# Mutating a minibinder against the Fe-S cluster assembly protein HesB

The starting design is a 68-residue minibinder that lays two helices and its terminal loops against the bacterial Fe-S cluster assembly protein HesB. All structures and binding effects here are computed, and would need experiments to confirm them.

Target sequence: MNAVPQTLADLKSAIADQHSVLSKRLRQVAQYVMDNPNAIAFGTVAVIAKDASVHPSTLVRFANAFGYSGFSEMQRLFQQKLIQESPSYTERIRIAREELGDDSRDTPLQLLSQFAGASAVALDQLCESISEEDLERAVDILAAAEATHVVGVRRAFVVATYFAYALRHIDRRAYLIDGVGGMYAEQGGAIGKRDAIIATSFHPYAPETQDVAKAAVERGVPLILITDSQLSPLAALASVCFVVRDAEVHGFRALGSTLCLAQALSISLAYRVDKQTVAG

Starting binder: RSFYDELSPEEKALFTQLMREYLRQQGMGPAAVRRTVRETIEQQRPDLDIEAEMQAAIDSGTDPGDQD

Backbone model:
């Protein structure tokens, strides 16, 4: 029995379950909704439709498909979530005061404060969004792997570079797939059957990362995915999928939460390997 | 009737602050943020109901959203 979802979590589950049978336009809305919850919470139908590149009636049809009487009823779930899960009210008020009021231009210090505040909020939510089971499984995969290959394109390259550094620092065999010479496929071809791959992929989901990861999974190599959406193209192929929502200020996405996760995984692996050596 | 109108005064302040933060994250300057917040809150009122127009088009089979 498919009741009308009463919470945002239930709606997200329903969208994921029905995604493959939605029409092309409704899948476009589904992707936008999953990727842009704040835009849904704060926007009007007209603004959201423009930003999602759909007709406004497509938004209404999307809501109707999940049992809502209209878009506003569905939108309420996003708005309620924001109020219920907001970080400390005092901290939010302090951040708003630091953004200054009328007509002030942001100084470098104000920009630093904005990034710091938004990142603190994102970090506060990180542990609630990541399951202990997934963390343990990722560490199990990395510990069993003979070598780990790491890939990410554009700003995800920063995360991939950090992983390669961190894994090498704890004496693990780690290889950065950096695509030098345009050779992503050739670098991916070096992934051995007893290795693992970590892919970091954020919207719009670079095809180079997808191609390397898909080829590795086809060979039976476990994939650890770090991404920004459950609807990410690689999510269904991943042995472990971490969905991370980093802070964003002025259209610039931070990497603090993603790097925090990467550090926690790397150190957890170091402890696992150390325990195995001592026991052994 | 709107989500905003049903909020407590404290929740209204919080919702408004979160909206300002979101809009600034989109690159909007302070004066434009204030205007947009005001207009967005006013447009969530029932007497501006573009949804009803779109639902009627869907119900009548004249939905432009099916054009592609």
């Amino acid at each position: 029995m498919n009741a009308v979802p009463q919470t945002l979590a239930d709606l997200k589950s329903a969208i994921a379950d029905q995604h493959s049978v939605l029409s092309k336009r409704l899948r476009q809305v589904a992707q936008y909704v999953m990727d842009n919850p704040n835009a849904i919470a704060f926007g009007t139908v007209a603004v959201i439709a423009k930003d999602a590149s759909v007709h406004p009636s497509t938004l209404v049809r999307f809501a109707n498909a999940f049992g809502y009487s209209g878009f506003s009823e569905m939108q309420r779930l996003f708005q309620q979530k924001l109020i219920q899960e907001s970080p400390s009210y005092t901290e939010r008020i302090r951040i708003a005061r630091e953004e200054l009021g009328d007509d002030s231009r942001d100084t470098p210090l104000q920009l630093l404060s904005q990034f710091a505040g938004a990142s603190a909020v994102a970090l506060d939510q990180l542990c609630e969004s990541i399951s202990e089971e997934d963390l343990e499984r990722a560490v199990d995969i990395l510990a069993a792997a003979e070598a780990t290959h790491v890939v990410g394109v554009r700003r995800a390259f920063v995360v991939a570079t950090y992983f390669a550094y961190a894994l090498r620092h704890i004496d693990r065999r780690a290889y950065l797939i950096d695509g030098v010479g345009g050779m992503y496929a050739e670098q991916g071809g070096a992934i051995g059957k007893r290795d693992a791959i970590i892919a970091t992929s954020f919207h719009p989901y670079a095809p180079e990362t997808q191609d390397v990861a898909k080829a590795a999974v086809e060979r039976g190599v476990p994939l650890i995915l770090i991404t920004d959406s459950q609807l990410s193209p690689l999510a269904a192929l991943a042995s472990v999928c971490f969905v991370v929502r980093d802070a964003e200020v002025h259209g610039f996405r931070a990497l603090g939460s993603t790097l925090c996760l990467a550090q926690a995984l790397s150190i957890s692996l170091a402890y696992r390997v150390d325990k195995q050596t001592v026991a052994g | 009737r709107s989500f905003y109108d049903e909020l407590s005064p404290e929740e209204k302040a919080l919702f408004t602050q979160l909206m300002r933060e979101y809009l600034r994250q989109q690159g909007m300057g302070p004066a434009a943020v204030r205007r947009t917040v005001r207009e967005t809150i006013e447009q969530q009122r029932p007497d501006l109901d573009i949804e009803a127009e779109m639902q009627a088009a869907i119900d009548s089979g004249t939905d432009p959203g099916d054009q592609d």

On the binder's first helix, Phe15, Leu18, Met19 and Tyr22 gather around target Phe42. On the second, Glu51 hydrogen bonds to target Phe71 and Ser72, while Ile58 rests against target Val60 and Arg61. In the binder's tail, Asp63 and Asp66 form salt bridges with that same arginine.

## Variant 1

With E10L+Q26T+I50M, predicted affinity is far lower than for the starting design. Binder Glu10 and Gln26 have no stable target partners, and Ile50 only grazes target Val45, yet the variant cannot be placed reliably on the target. The old contacts do not explain the loss.

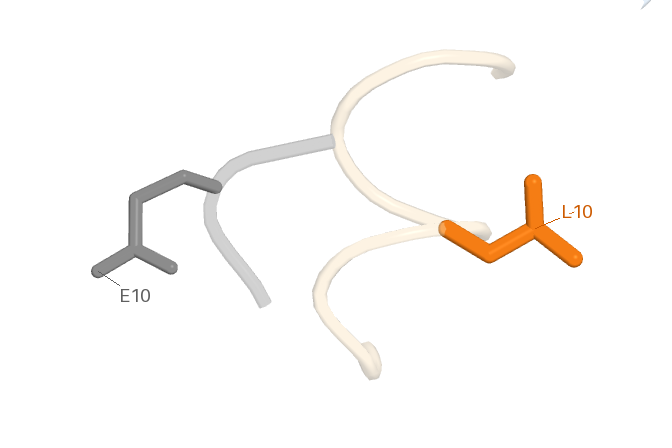
The site of E10L, with the old side chain in gray and the new in orange; target residues, blue in close-ups, are too distant to appear here. Each close-up shows one of several predicted models, with close polar atoms joined by dashes; the text counts only contacts that most of the models share.

## Variant 2

F3L+R34L+D63Q is predicted to be severely damaging, and yields no dependable binding mode. In the starting binder, Phe3 lies against target Arg76, Gln79, Gln80 and Ile83, Asp63 bonds to target Ser57 and Arg61, and Arg34 has no lasting contact. Losing the ring or the negative charge could be responsible, but the effects cannot be separated.

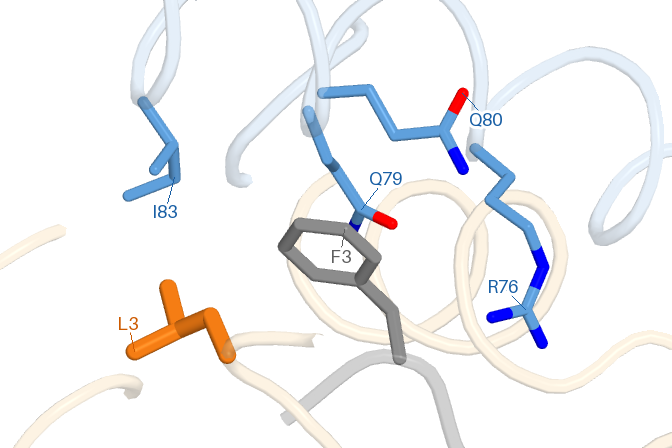
F3L overlaid on the earlier pose, beside target Arg76, Gln79, Gln80 and Ile83.

## Variant 3

Q44W is expected to enhance affinity. Gln44, on the binder's second helix, does not engage the target steadily, whereas tryptophan packs against target Phe42 and Gly43 and hydrogen bonds to the Gly43 backbone. The binder shifts and its Glu51 loses its backbone hydrogen bonds, but the large aromatic side chain apparently more than compensates. This variant becomes the current lead.

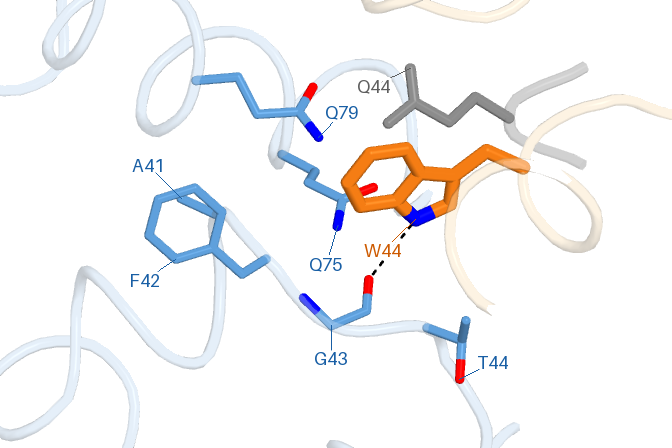
Q44W with target Phe42, Gly43 and their neighbours.

## Variant 4

L14A+L18M+Q25R is predicted to be tolerated, with no clear gain, so the lead stays. In a shifted pose, binder position 14 trades target Ile83, Ser86 and Arg92 for Tyr89. Binder Met18 keeps target Phe42 and also reaches Leu82 and Tyr89, while Arg25 finds no regular partner. The flexible methionine may make up for packing that the small alanine gives away.

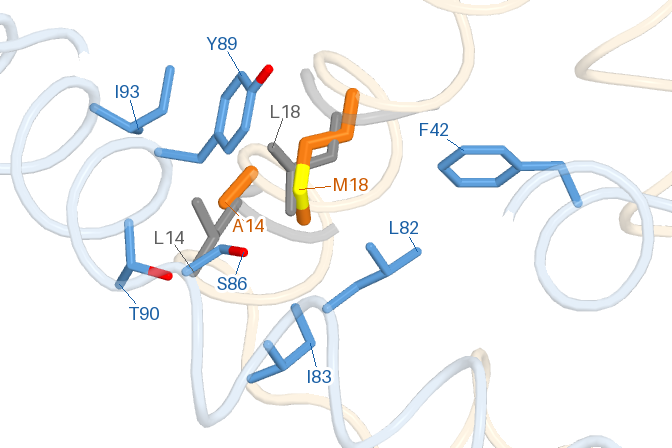
L18M and L14A among target residues including Phe42, Leu82, Ile83 and Tyr89.

## Variant 5

R20F is predicted to impair binding and is dropped. Binder Arg20 has no stable contact; the phenylalanine meets target Glu99 as the pose shifts, and binder Arg34 gains a salt bridge to target Asp103. These additions do not explain the decline, though a nonpolar ring is a poor partner for a carboxylate.

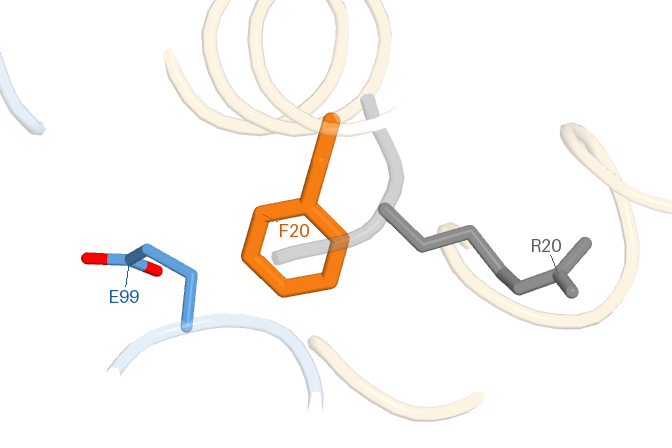
R20F next to target Glu99, with the old binder overlaid on the new pose.

## Variant 6

The modelled interface deteriorates sharply with E6D+F15S+R24Q. Binder Asp6 preserves the salt bridge to target Arg76, and position 24, previously free, just brushes target Glu248. Binder Ser15 hydrogen bonds to target Gln79 but gives up the ring's packing against Phe42, Gln79 and Ile83. That lost hydrophobic surface is the likeliest cause, although this variant does not isolate it.

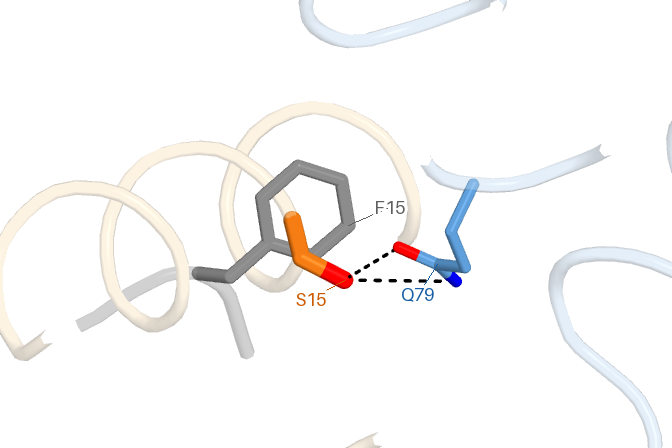
F15S beside target Gln79, with the old binder superimposed.

## Variant 7

E6A+E21Q+E53R is predicted to improve binding greatly, and these mutations join Q44W in the current lead. The binder loses the salt bridges from Glu6 to target Arg76 and from Glu21 to target Arg245, and none of the new side chains holds a steady contact.

Instead the pose shifts: binder Asp47 packs against target Val45 and hydrogen bonds to its backbone, and binder Glu51 regains its bond to the target Phe71 backbone. The benefit seems indirect, perhaps through reduced negative charge or better seating, and no single mutation can take the credit.

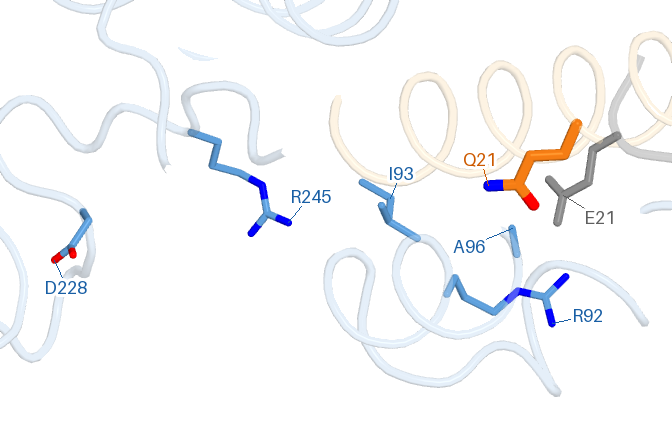
E21Q with target Arg245, Arg92 and other nearby residues.

## Variant 8

Q17G leaves predicted affinity about the same and is not kept. Binder Gln17 has no persistent contact, and glycine only skims target Ile95. A salt bridge appears between binder Arg20 and target Glu99, without an evident net benefit.

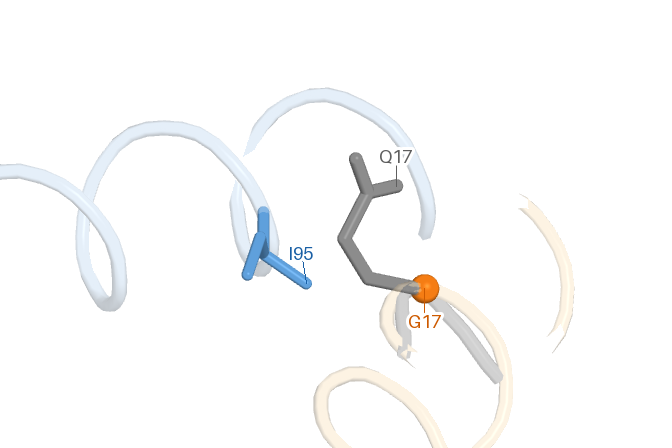
Q17G near target Ile95, with the old binder superimposed.

## Variant 9

E11I+Q55H+D63W is expected to reduce affinity substantially. Binder position 11 still touches target Ile83, but His55 loses the glutamine's hydrogen bond to target Asn64. Binder Trp63 leans on target Arg61, replacing the aspartate's salt bridge there and its hydrogen bond to target Ser57. Added bulk seems a poor substitute for these polar pairings, though the blame cannot be divided.

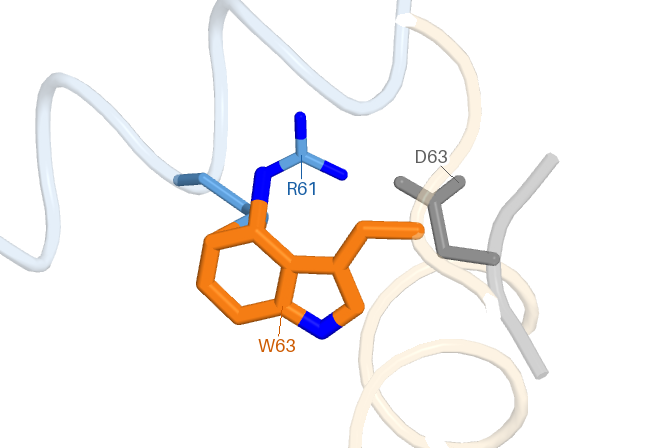
D63W beside target Arg61, with the old binder superimposed.

## Variant 10

Predicted affinity is much lower for M19I+E51I+I58N. Binder Ile19 stays on target Phe42, but the pose moves and positions 51 and 58 both disengage. An isoleucine side chain cannot make the glutamate's hydrogen bonds to target Phe71 and Ser72, and asparagine lacks the nonpolar surface that met target Val60 and Arg61. Either mismatch could contribute.

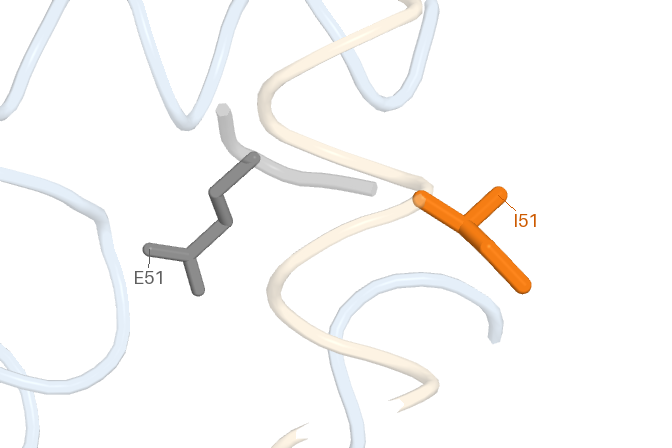
E51I with the old binder superimposed and no target residue near enough to draw.

## Variant 11

With D47F, the modelled interface deteriorates. The ring still packs against target Val45 but cannot reproduce the aspartate's hydrogen bond to its backbone. One helical turn away, binder Glu51 also loses packing against target Val45, Phe71 and Ser72, suggesting that the bulkier residue unsettles its neighbour.

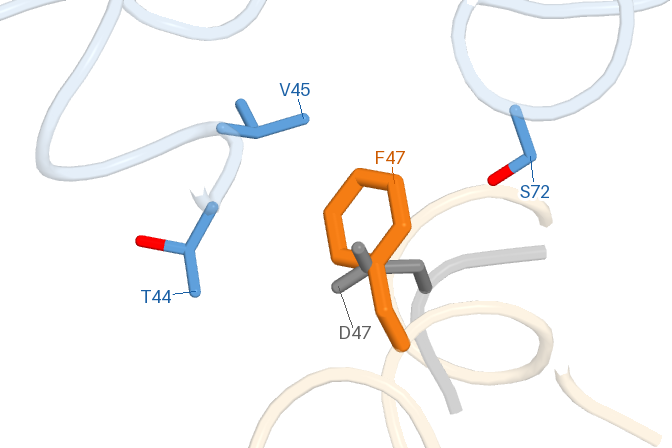
D47F with target Thr44, Val45 and Ser72.

## Variant 12

F3Y is predicted to be tolerated but brings no advantage, so the lead keeps Phe3. Both rings lie against target Arg76, Gln79 and Gln80, which suggests that the hydroxyl matters little. Elsewhere, binder Arg1 regains a backbone hydrogen bond to target Arg76, while binder Leu18 leaves target Phe42.

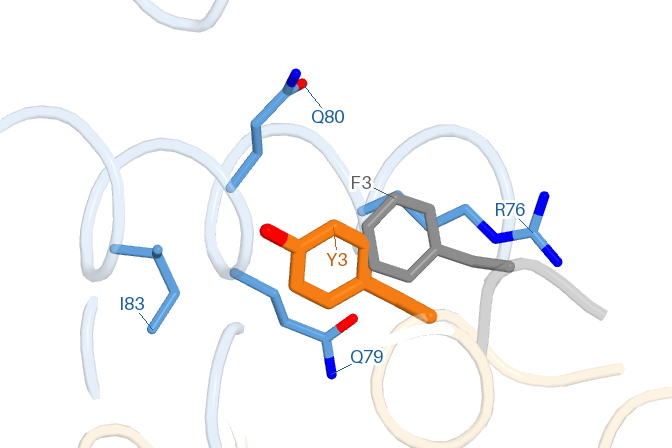
F3Y alongside target Arg76, Gln79, Gln80 and Ile83.

## Variant 13

Q17L has essentially no effect on expected affinity and is not carried forward. Unlike the glutamine, leucine packs against target Ala96. Since glycine, glutamine and leucine fare alike, binder position 17 appears peripheral.

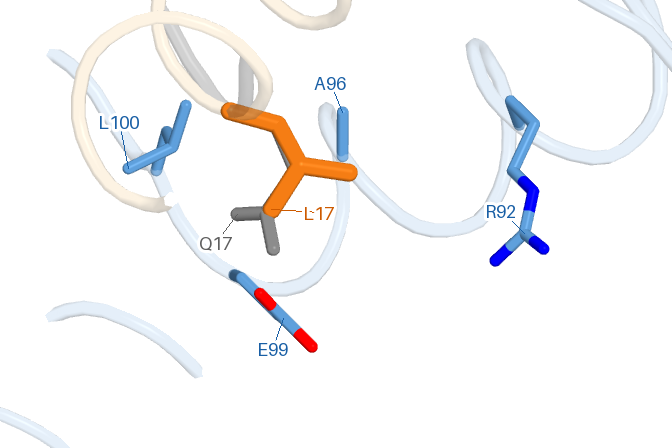
Q17L near target Arg92, Ala96, Glu99 and Leu100, with the old binder superimposed.

## Variant 14

D47E+E51H+D66E is predicted to be damaging. The binder's lengthened acids keep their partners: Glu47 bonds to the target Val45 backbone, and Glu66 pairs with target Arg61. Binder His51 still packs against target Val45, Phe71 and Ser72, but without the glutamate's hydrogen bonds. That makes E51H the main suspect, though it is not tested alone.

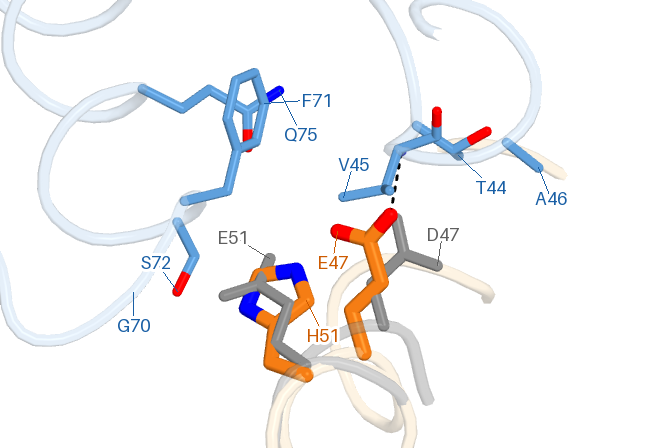
E51H and D47E facing target residues including Thr44, Val45, Phe71 and Ser72.

## Variant 15

F15K is predicted to impair binding severely, leaving no trustworthy placement on the target. In the current lead, Phe15 nestles among target Phe42, Gln79 and Ile83. Lysine removes the ring and would bring a charge into a largely nonpolar patch. Together with the serine variant, this points to a need for hydrophobic bulk.

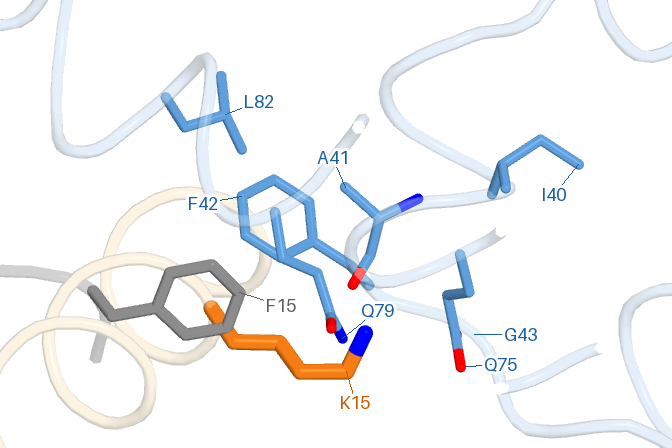
F15K overlaid on the earlier pose, near target Phe42, Gln79 and Leu82.

## Variant 16

I58D is expected to reduce affinity. Binder Ile58 packs against target Val60 and Arg61, whereas aspartate makes no lasting contact, even with the arginine. The pose shifts, and binder Asp47 and Glu51 both lose target Val45. As with asparagine, a polar side chain seems unable to hold this spot.

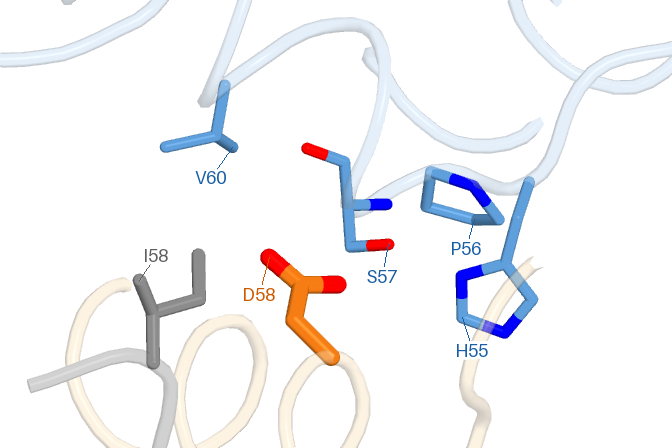
I58D with target His55, Pro56, Ser57 and Val60, and the old binder superimposed.

## What the predictions favor

The best design is variant 7, which carries E6A+E21Q+Q44W+E53R and has far higher predicted affinity than the start.

Final binder: RSFYDALSPEEKALFTQLMRQYLRQQGMGPAAVRRTVRETIEQWRPDLDIEARMQAAIDSGTDPGDQD

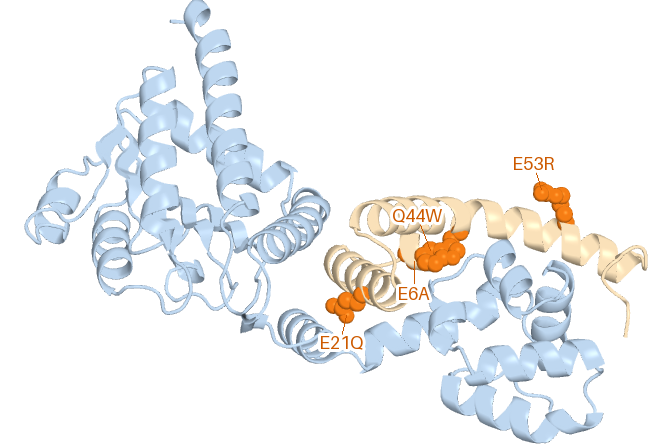
The final complex, with the target in pale blue, the binder in pale orange and the mutated side chains as orange spheres.

Around target Phe42 and Ile83, the predictions favor large hydrophobic side chains. Binder Phe15 and Trp44 have direct support from single mutations, and Leu14, Leu18, Met19 and Tyr22 complete the patch. Binder position 3 accepts phenylalanine or tyrosine, and position 17 is permissive.

Along the binder's second helix, the models prefer carboxylates at 47 and 51, which can accept hydrogen bonds from the target backbone at Val45, Phe71 and Ser72, and a nonpolar residue at 58 against target Val60. Binder Gln55 at target Asn64 and the tail's acids at target Arg61 also look worth keeping, though that evidence comes only from combined mutations.

The changes to avoid, on these predictions, are polar or charged residues at binder positions 15 and 58, and side chains that give up the hydrogen bonds at 47 and 51. Not every salt bridge needs saving, however: the best design does without those from binder positions 6 and 21.